Engineer: The target is a PAS fold-3 domain-containing protein from Zhengella mangrovi, possibly just one domain of it, and the binder is a 75-residue minibinder.

Target sequence: MAINNAAPRGDLMKIEISPQRVNEQSMHDVGLQGANLLDVLAQFEEFGIWRFDLGVGLAYFSRDACLLQGMRPKTGAMDLLRLASHYHPDDRPYFLECIEDAISRKSGFRYVLRTLVTEEGDQPRVVEVNGRYRLNDRNGSELYGTIRQVRTRVRSVDLNT

Starting binder: SAEEIAKKIIEEFEDRVKELMKHFKKRGKEERKKIRKFLYRFIVKALESLLRKGKDNPEARKILSMVIEYFKKKI

The predicted pose of the binder on its target:
Amino acid sequence: MAINNAAPRGDLMKIEISPQRVNEQSMHDVGLQGANLLDVLAQFEEFGIWRFDLGVGLAYFSRDACLLQGMRPKTGAMDLLRLASHYHPDDRPYFLECIEDAISRKSGFRYVLRTLVTEEGDQPRVVEVNGRYRLNDRNGSELYGTIRQVRTRVRSVDLNT
Amino acid sequence: SAEEIAKKIIEEFEDRVKELMKHFKKRGKEERKKIRKFLYRFIVKALESLLRKGKDNPEARKILSMVIEYFKKKI
Repeated sequence: MAINNAAPRGDLMKIEISPQRVNEQSMHDVGLQGANLLDVLAQFEEFGIWRFDLGVGLAYFSRDACLLQGMRPKTGAMDLLRLASHYHPDDRPYFLECIEDAISRKSGFRYVLRTLVTEEGDQPRVVEVNGRYRLNDRNGSELYGTIRQVRTRVRSVDLNT
Repeated sequence: SAEEIAKKIIEEFEDRVKELMKHFKKRGKEERKKIRKFLYRFIVKALESLLRKGKDNPEARKILSMVIEYFKKKI
């Protein structure tokens, strides 16, 4: 059913334990008390958040999450089959397999896939999606996470272009 | 009739599943079967959610139940 070849993790306890993990960060650390984190991130690039309610089978997307996937801003709830159609046809199997695996294993996931949005030069927009599985108090299980654009075509800057 | 409406809804969902499964034709038989069942499971979830919201309409409930039963047998 999930991973056929998952080796048990060896005892790799020679890691440095840091009490200040990413989850310990706050806006107060840099003096941005009261600022909305999503608005801060959006000043630099489109950065979306999303939630997939597994009990009802519907996904919900913030404004940038909609825009990144070629949806109108404030697009409402979206079912899995329609969501898959927003991805490049050749990447839809990877999308569906990734979501199925995350649900089956109740685990996080990350994918980098092409959408149907066309960028300059007729290149498909590429998005990076990170997700996590959790239980909530009302609806049972859900996936949630982030989405942002990943540029796959980077030109060296010579300071004269 | 309810049966005719249910049949139409089933065909629409099956057509959507077929379209998605075209992208899996290079996958092995077991992988394709797993993904097809996964898609059917989420169709059932969406329909069951709709059934819970539609308790006030007996005809709609009858139609949804018929469609749900069809897809549950495919899982």

What is the site like?

Analyst: It combines a helical face with neighboring strands and loops. The target's Phe52, Leu54, Leu80, Leu81, Leu96, Ile99 and Ile103 form a hydrophobic surface, accompanied by charged Asp79, Arg82, Arg92, Glu97 and Glu100. The binder meets it with two helices and their connecting loop. All structures here are predicted, and the outcomes are computed from their interfaces rather than measured.

Engineer: Each candidate mutates the reference, our best binder so far. What happens with Phe38Gly and Ser49Gly?

Analyst: The candidate ranks far lower, with no reliable placement on the target. In the binder's second helix, Phe38 lies against the target's Leu80, Ile99, Glu100 and Ile103, while Ser49 meets target Val56. Glycine removes both side chains and tends to loosen helices, so either mutation could contribute.

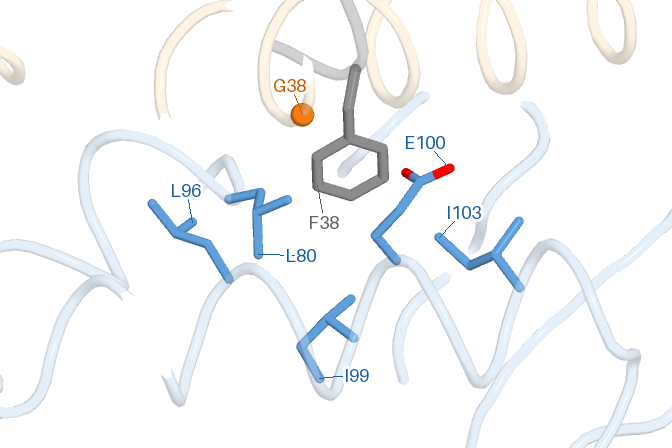
Phe38Gly beside target Leu80, Ile99, Glu100 and Ile103, with the old side chain gray, the new residue orange and the target blue. Here and below, any dashes link polar atoms that lie close in one sampled model; a bond that most other predictions lack is treated as absent in the text.

Engineer: What about Phe42Asp?

Analyst: The modelled interface deteriorates sharply. Phe42, also in the second helix, nestles among the target's Phe52, Leu54, Gly57, Leu80 and Ile103. The aspartate variant has no dependable pose, plausibly because a short, charged group replaces a ring suited to those oily surroundings.

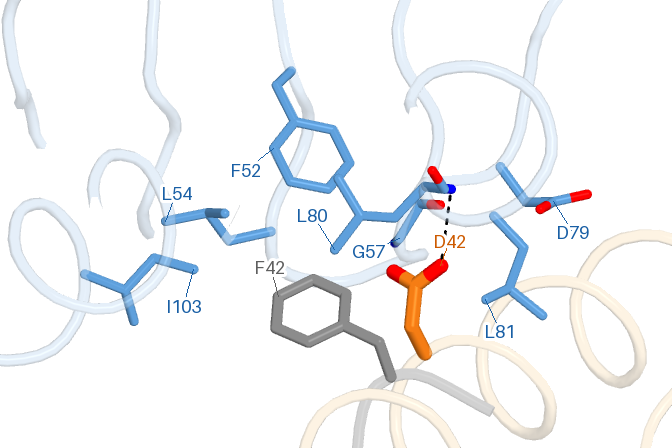
Phe42Asp near target Phe52, Leu54, Leu80 and Ile103.

Engineer: And Phe42Lys?

Analyst: It also comes out far behind, its position uncertain. Lysine has a longer hydrocarbon stem, but apparently cannot reproduce the ring's fit, and burying its charged tip would be costly.

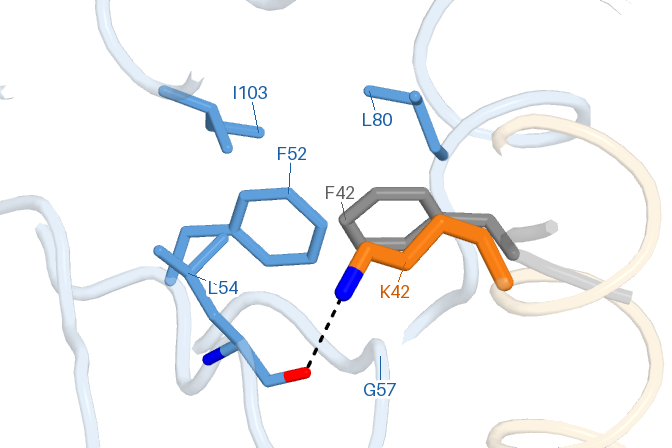
Phe42Lys among target Phe52, Leu54, Gly57, Leu80 and Ile103.

Engineer: How does Phe24Thr fare?

Analyst: It ranks lower, though the drop is less severe. Phe24 in the binder's first helix covers the target's Pro93, Leu96 and Glu97. Small, polar threonine probably cannot span that surface, although its placement is too uncertain to tell.

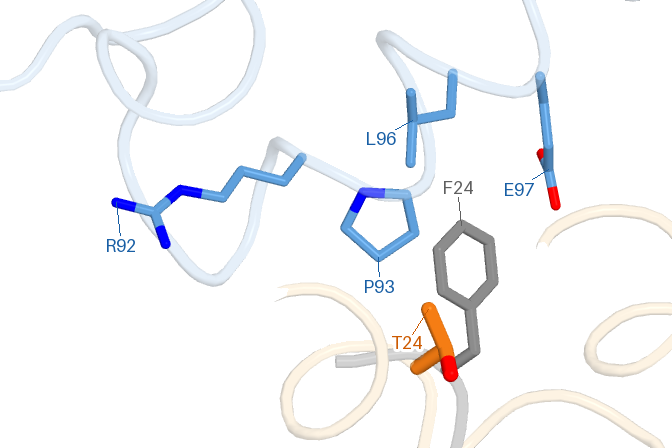
Phe24Thr facing target Pro93, Leu96 and Glu97.

Engineer: Suppose we combine Arg16Gln and Phe42Gly.

Analyst: That ranks far lower, without a trustworthy pose. Arg16 in the first helix forms a salt bridge with the target's Asp79 and leans on its Leu81. Glutamine removes the charge, while glycine removes the ring at 42. The earlier Phe42 mutations make the ring the likelier problem, but this pair cannot establish that.

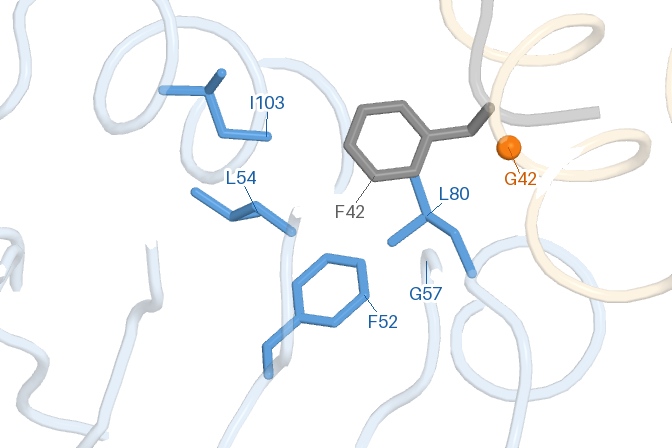
Phe42Gly with target Phe52, Leu54, Leu80 and Ile103.

Engineer: What does His23Arg do?

Analyst: The modelled interface improves, and this becomes the reference. In the first helix, His23 touches the target's Pro89 and Pro93, and hydrogen-bonds to the Pro89 backbone and to target Arg92. Arginine keeps the proline contacts, loses those hydrogen bonds and puts a positive charge near Arg92. These contacts do not explain the gain.

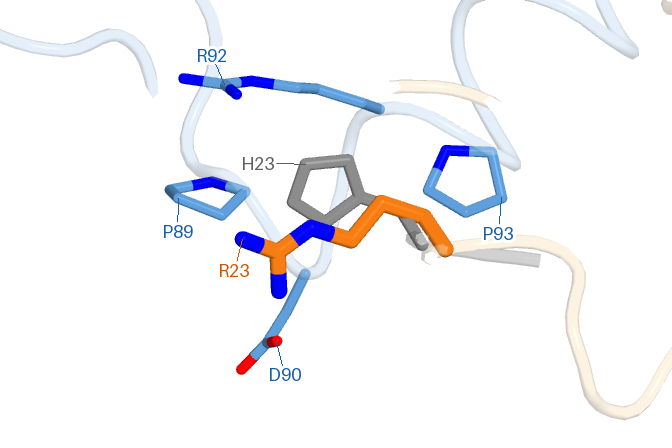
His23Arg beside target Pro89, Asp90, Arg92 and Pro93.

Engineer: With Arg23 in place, what about Lys34Arg and Leu39Tyr?

Analyst: They come out far behind, and the docking becomes unreliable. Both sit in the second helix, where Lys34 forms a salt bridge with target Glu100 and Leu39 fits against target Leu81 and Leu96. Arginine preserves the charge, whereas tyrosine adds bulk and a hydroxyl among leucines. That makes tyrosine the chemical suspect, though neither mutation is isolated.

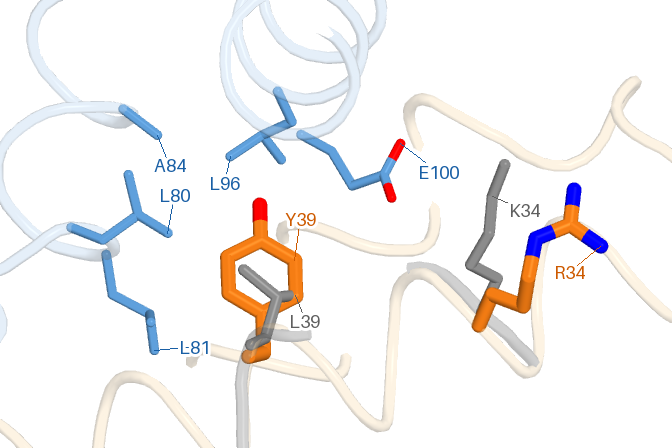
Leu39Tyr and Lys34Arg, overlaid on the earlier pose, near target Leu81, Leu96 and Glu100.

Engineer: How about Phe42Arg?

Analyst: It ranks far lower, with no convincing arrangement of the complex. Arginine has a flat end, but it is charged and strongly hydrated, probably a poor replacement for phenylalanine beside the target's Phe52 and Leu80.

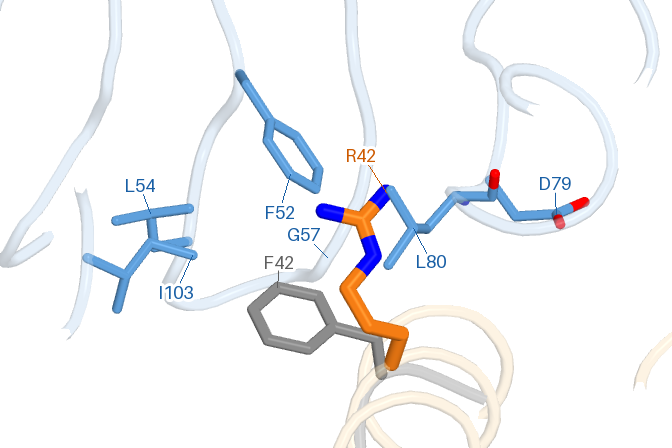
Phe42Arg, overlaid on the earlier pose, with target Phe52, Leu54, Leu80 and Ile103.

Engineer: And Leu20Lys with Leu39Arg?

Analyst: The prediction puts them far behind and cannot settle on a pose. In this reference, Leu20 of the first helix touches the target's Leu81, Ala84, Arg92 and Leu96, sharing both target leucines with binder Leu39. The mutations bring positive charges into a largely nonpolar area near target Arg92, so burial of charge and repulsion are both possible causes.

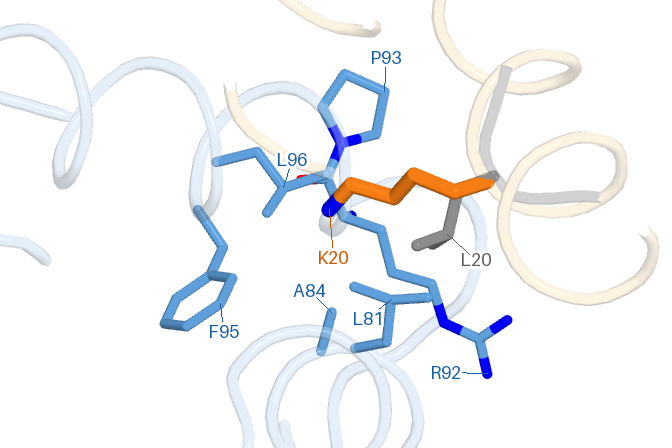
Leu20Lys, overlaid on the earlier pose, near target Leu81, Ala84, Arg92 and Leu96.

Engineer: What comes of Phe13Tyr and Ala46Val?

Analyst: This candidate ranks higher, and both mutations enter the reference. Position 13, in the first helix, only grazes target Leu81 with either ring. In the second helix, Ala46 just brushes the target's Val56, Gly57, Leu58 and Asp79, whereas valine rests firmly against Gly57 and Leu58. Filling that space is a plausible explanation, but tyrosine may contribute too.

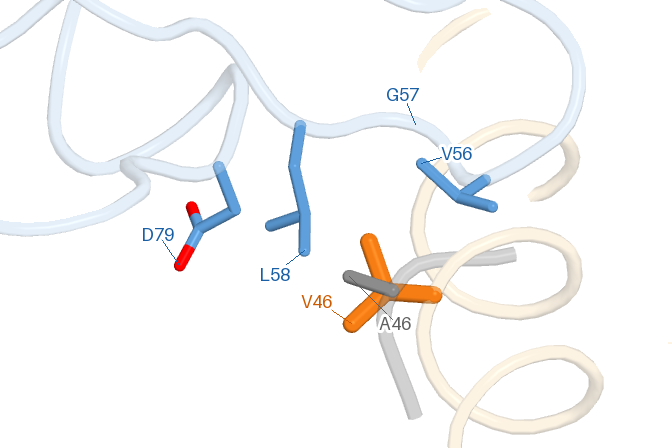
Ala46Val beside target Val56, Gly57, Leu58 and Asp79.

Engineer: From there, what about Phe42Tyr and Lys45Leu?

Analyst: The modelled interface deteriorates greatly, leaving the pose in doubt. Tyrosine keeps the ring at 42 but adds a hydroxyl to hydrophobic surroundings. Lys45, a helical turn away, hydrogen-bonds to the backbone of target Leu54, which leucine's side chain cannot do. Either could be responsible.

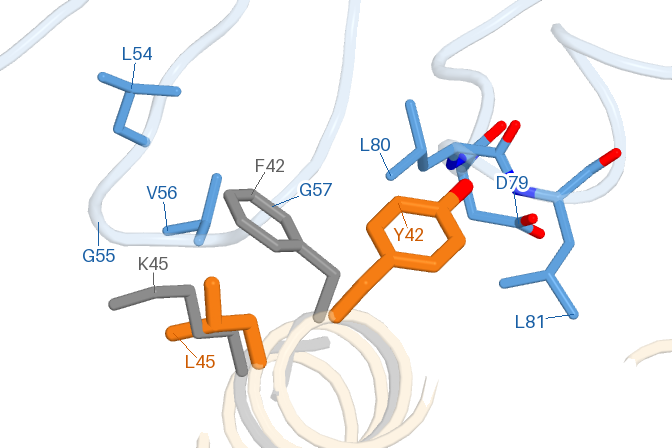
Phe42Tyr and Lys45Leu, overlaid on the earlier pose, near target Leu54, Gly55, Gly57 and Leu80.

Engineer: How do Leu20Tyr and Ile35Phe compare?

Analyst: They rank far lower and yield no credible placement. Leu20 now lies against the target's Leu81 and Ala84, and Ile35, in the second helix, against its Glu97 and Glu100. Rings at these positions may crowd the interface or disturb how the binder's helices fit together.

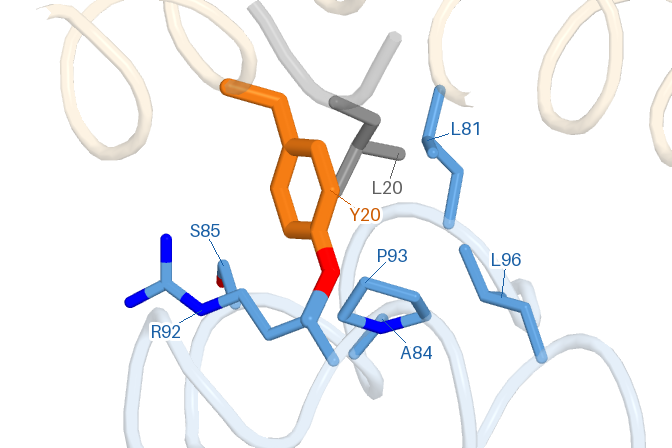
Leu20Tyr near target Leu81, Ala84, Arg92 and Leu96.

Engineer: What about Lys45Met by itself?

Analyst: It comes out far behind. The hydrogen bond to the target's Leu54 backbone disappears, and methionine finds no lasting partner. The binder also shifts, with its Arg23 leaving target Pro93 and Arg92, and its Phe24 leaving target Glu97. Methionine is long and flexible like lysine, so the missing amino group probably matters, perhaps by holding the binder in register. Tyrosine therefore need not be what hurts the Phe42Tyr and Lys45Leu pair.

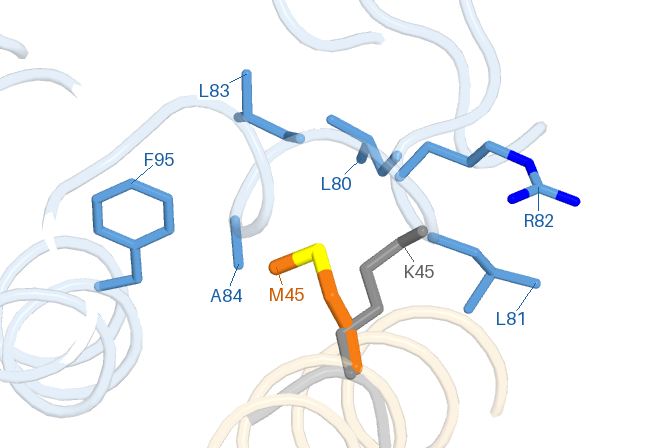
Lys45Met, with the old binder overlaid on the new pose, near target Leu80, Leu81, Arg82 and Ala84.

Engineer: And Lys34Arg together with Leu50Ala?

Analyst: The pair comes out ahead in the prediction and is carried forward. Arg34 keeps lysine's contact and salt bridge with target Glu100. Position 50, further along the second helix, has no persistent target contact before or after, and binder Ile35 loses touch with target Glu97. The contacts offer no clear reason for the gain. Still, arginine is tolerated here, which adds to the suspicion of Leu39Tyr in the earlier pairing.

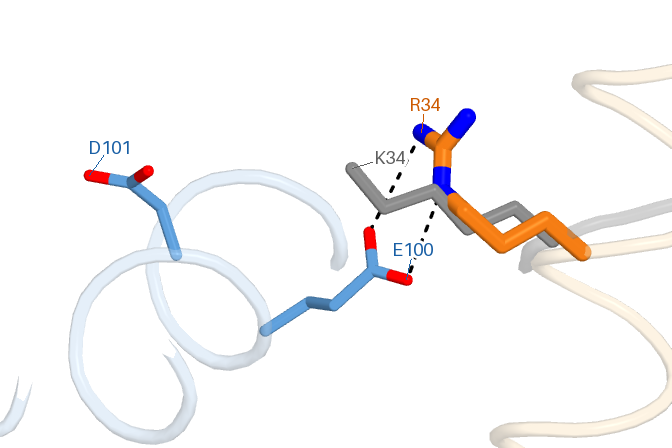
Lys34Arg beside target Glu100 and Asp101.

Engineer: What happens with Arg27Val and Arg34Gln?

Analyst: The candidate ranks far lower, and its pose is unresolved. Arg27, in the binder's connecting loop, forms a salt bridge with target Glu97, as Arg34 does with target Glu100. Neither replacement is charged, so the pair probably leaves this acidic stretch poorly matched. Their separate effects are unknown.

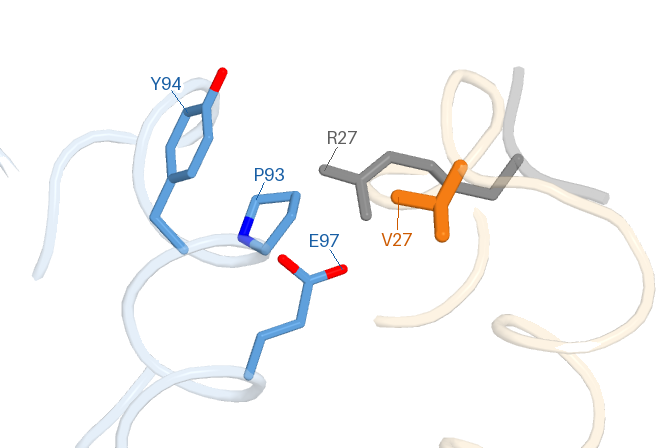
Arg27Val, overlaid on the earlier pose, near target Pro93, Tyr94 and Glu97.

Engineer: How about Arg34Ile and Val46Ile?

Analyst: They fall far behind, with no secure placement. Isoleucine at 34 cannot form the salt bridge to target Glu100, and at 46 it adds a carbon where valine already meets target Gly57 and Leu58. Lost charge, crowding or both could explain it.

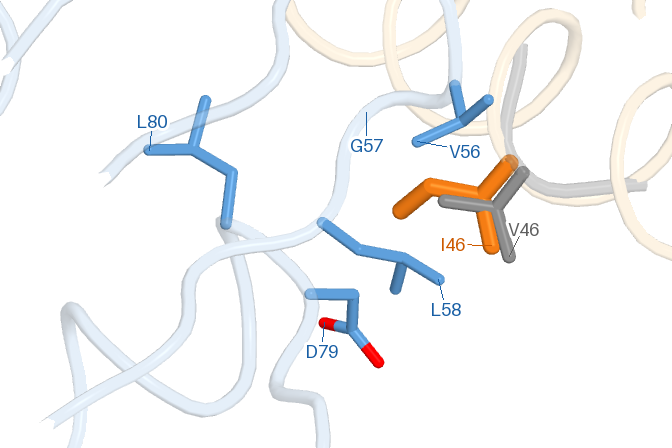
Val46Ile, overlaid on the earlier pose, beside target Val56, Gly57 and Leu58.

Engineer: What does Gly54Asn do?

Analyst: It ranks about level, so the reference stands. This binder position lies in a loop after the second helix, and neither residue makes sustained contact with the target. Binder Arg16 now comes near the like-charged target Arg82, without evident cost.

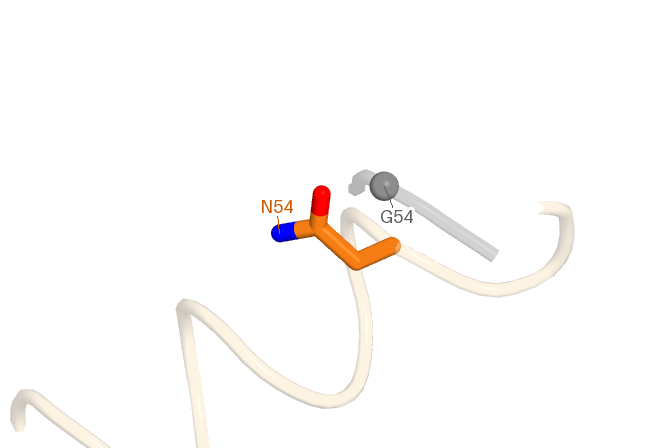
Gly54Asn, with no target residue close enough to be drawn.

Engineer: And Leu20Phe with Phe38Tyr?

Analyst: The modelled interface deteriorates severely, and no pose is dependable. Phenylalanine enlarges position 20 beside the target's Leu81 and Ala84, while tyrosine brings a hydroxyl to the ring that meets its Leu80, Ile99 and Ile103. Both could disrupt a close hydrophobic fit, but neither is tested alone.

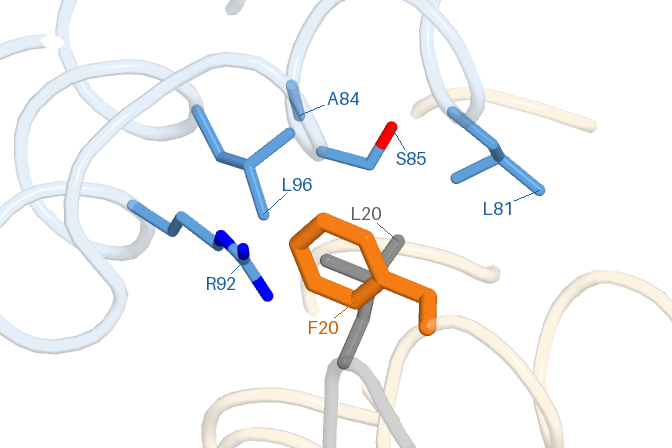
Leu20Phe near target Leu81, Ala84, Arg92 and Leu96.

Engineer: What about Arg16Gln on its own?

Analyst: The ranking is essentially unchanged, and the reference keeps arginine. Glutamine retains the contact with target Leu81 but loses the salt bridge to target Asp79. Meanwhile, binder Arg23 moves away from target Arg92 and pairs with target Asp90, which may compensate. The bridge at 16 looks dispensable here, pointing further toward Phe42Gly as the trouble in their earlier combination.

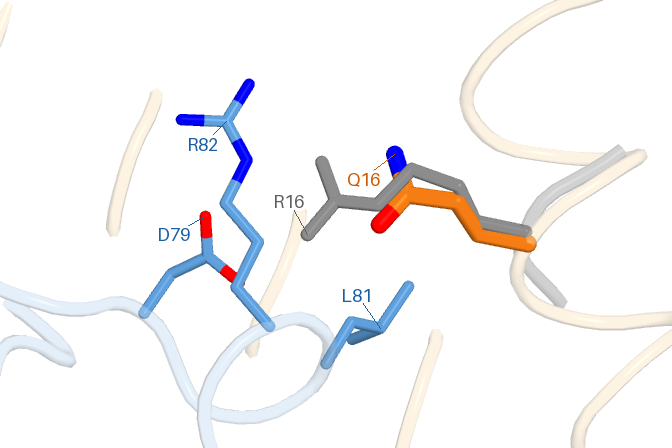
Arg16Gln beside target Asp79, Leu81 and Arg82.

Engineer: Which design is best overall?

Analyst: The one carrying Phe13Tyr, His23Arg, Lys34Arg, Ala46Val and Leu50Ala. It ranks far higher than the starting binder, and its interface is predicted with confidence.

Final binder: SAEEIAKKIIEEYEDRVKELMKRFKKRGKEERKRIRKFLYRFIVKVLESALRKGKDNPEARKILSMVIEYFKKKI

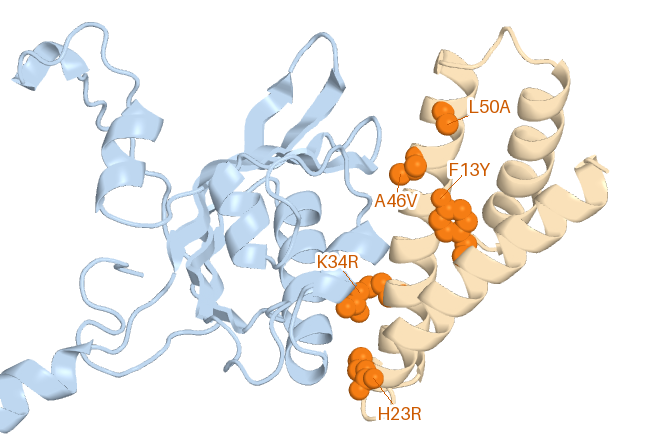
The final complex, with the target pale blue, the binder pale orange and side chains that differ from the start as orange spheres.

Engineer: So what does this target want from a binder?

Analyst: The predictions favor a closely fitted hydrophobic center with polar partners around it. The clearest preferences come from single mutations in the binder: phenylalanine at 42 for the patch around target Phe52 and Leu80, phenylalanine at 24 over target Pro93 and Leu96, lysine at 45 for the target's Leu54 backbone, and arginine over histidine at 23.

Paired mutations give less certain support for binder Phe38 beside target Ile99 and Ile103, leucines at 20 and 39 around target Leu81, and valine at 46 against target Gly57 and Leu58. They also favor positive charges at 27 and 34, opposite target Glu97 and Glu100. Binder positions 16 and 54 tolerate the replacements tried.

The predictions argue against charge or glycine in the hydrophobic center, a small side chain at 24 and a nonpolar one at 45. Extra bulk at 20, 35 and 39, or a hydroxyl on the rings at 38 and 42, also warrants caution, though each appears only alongside another mutation.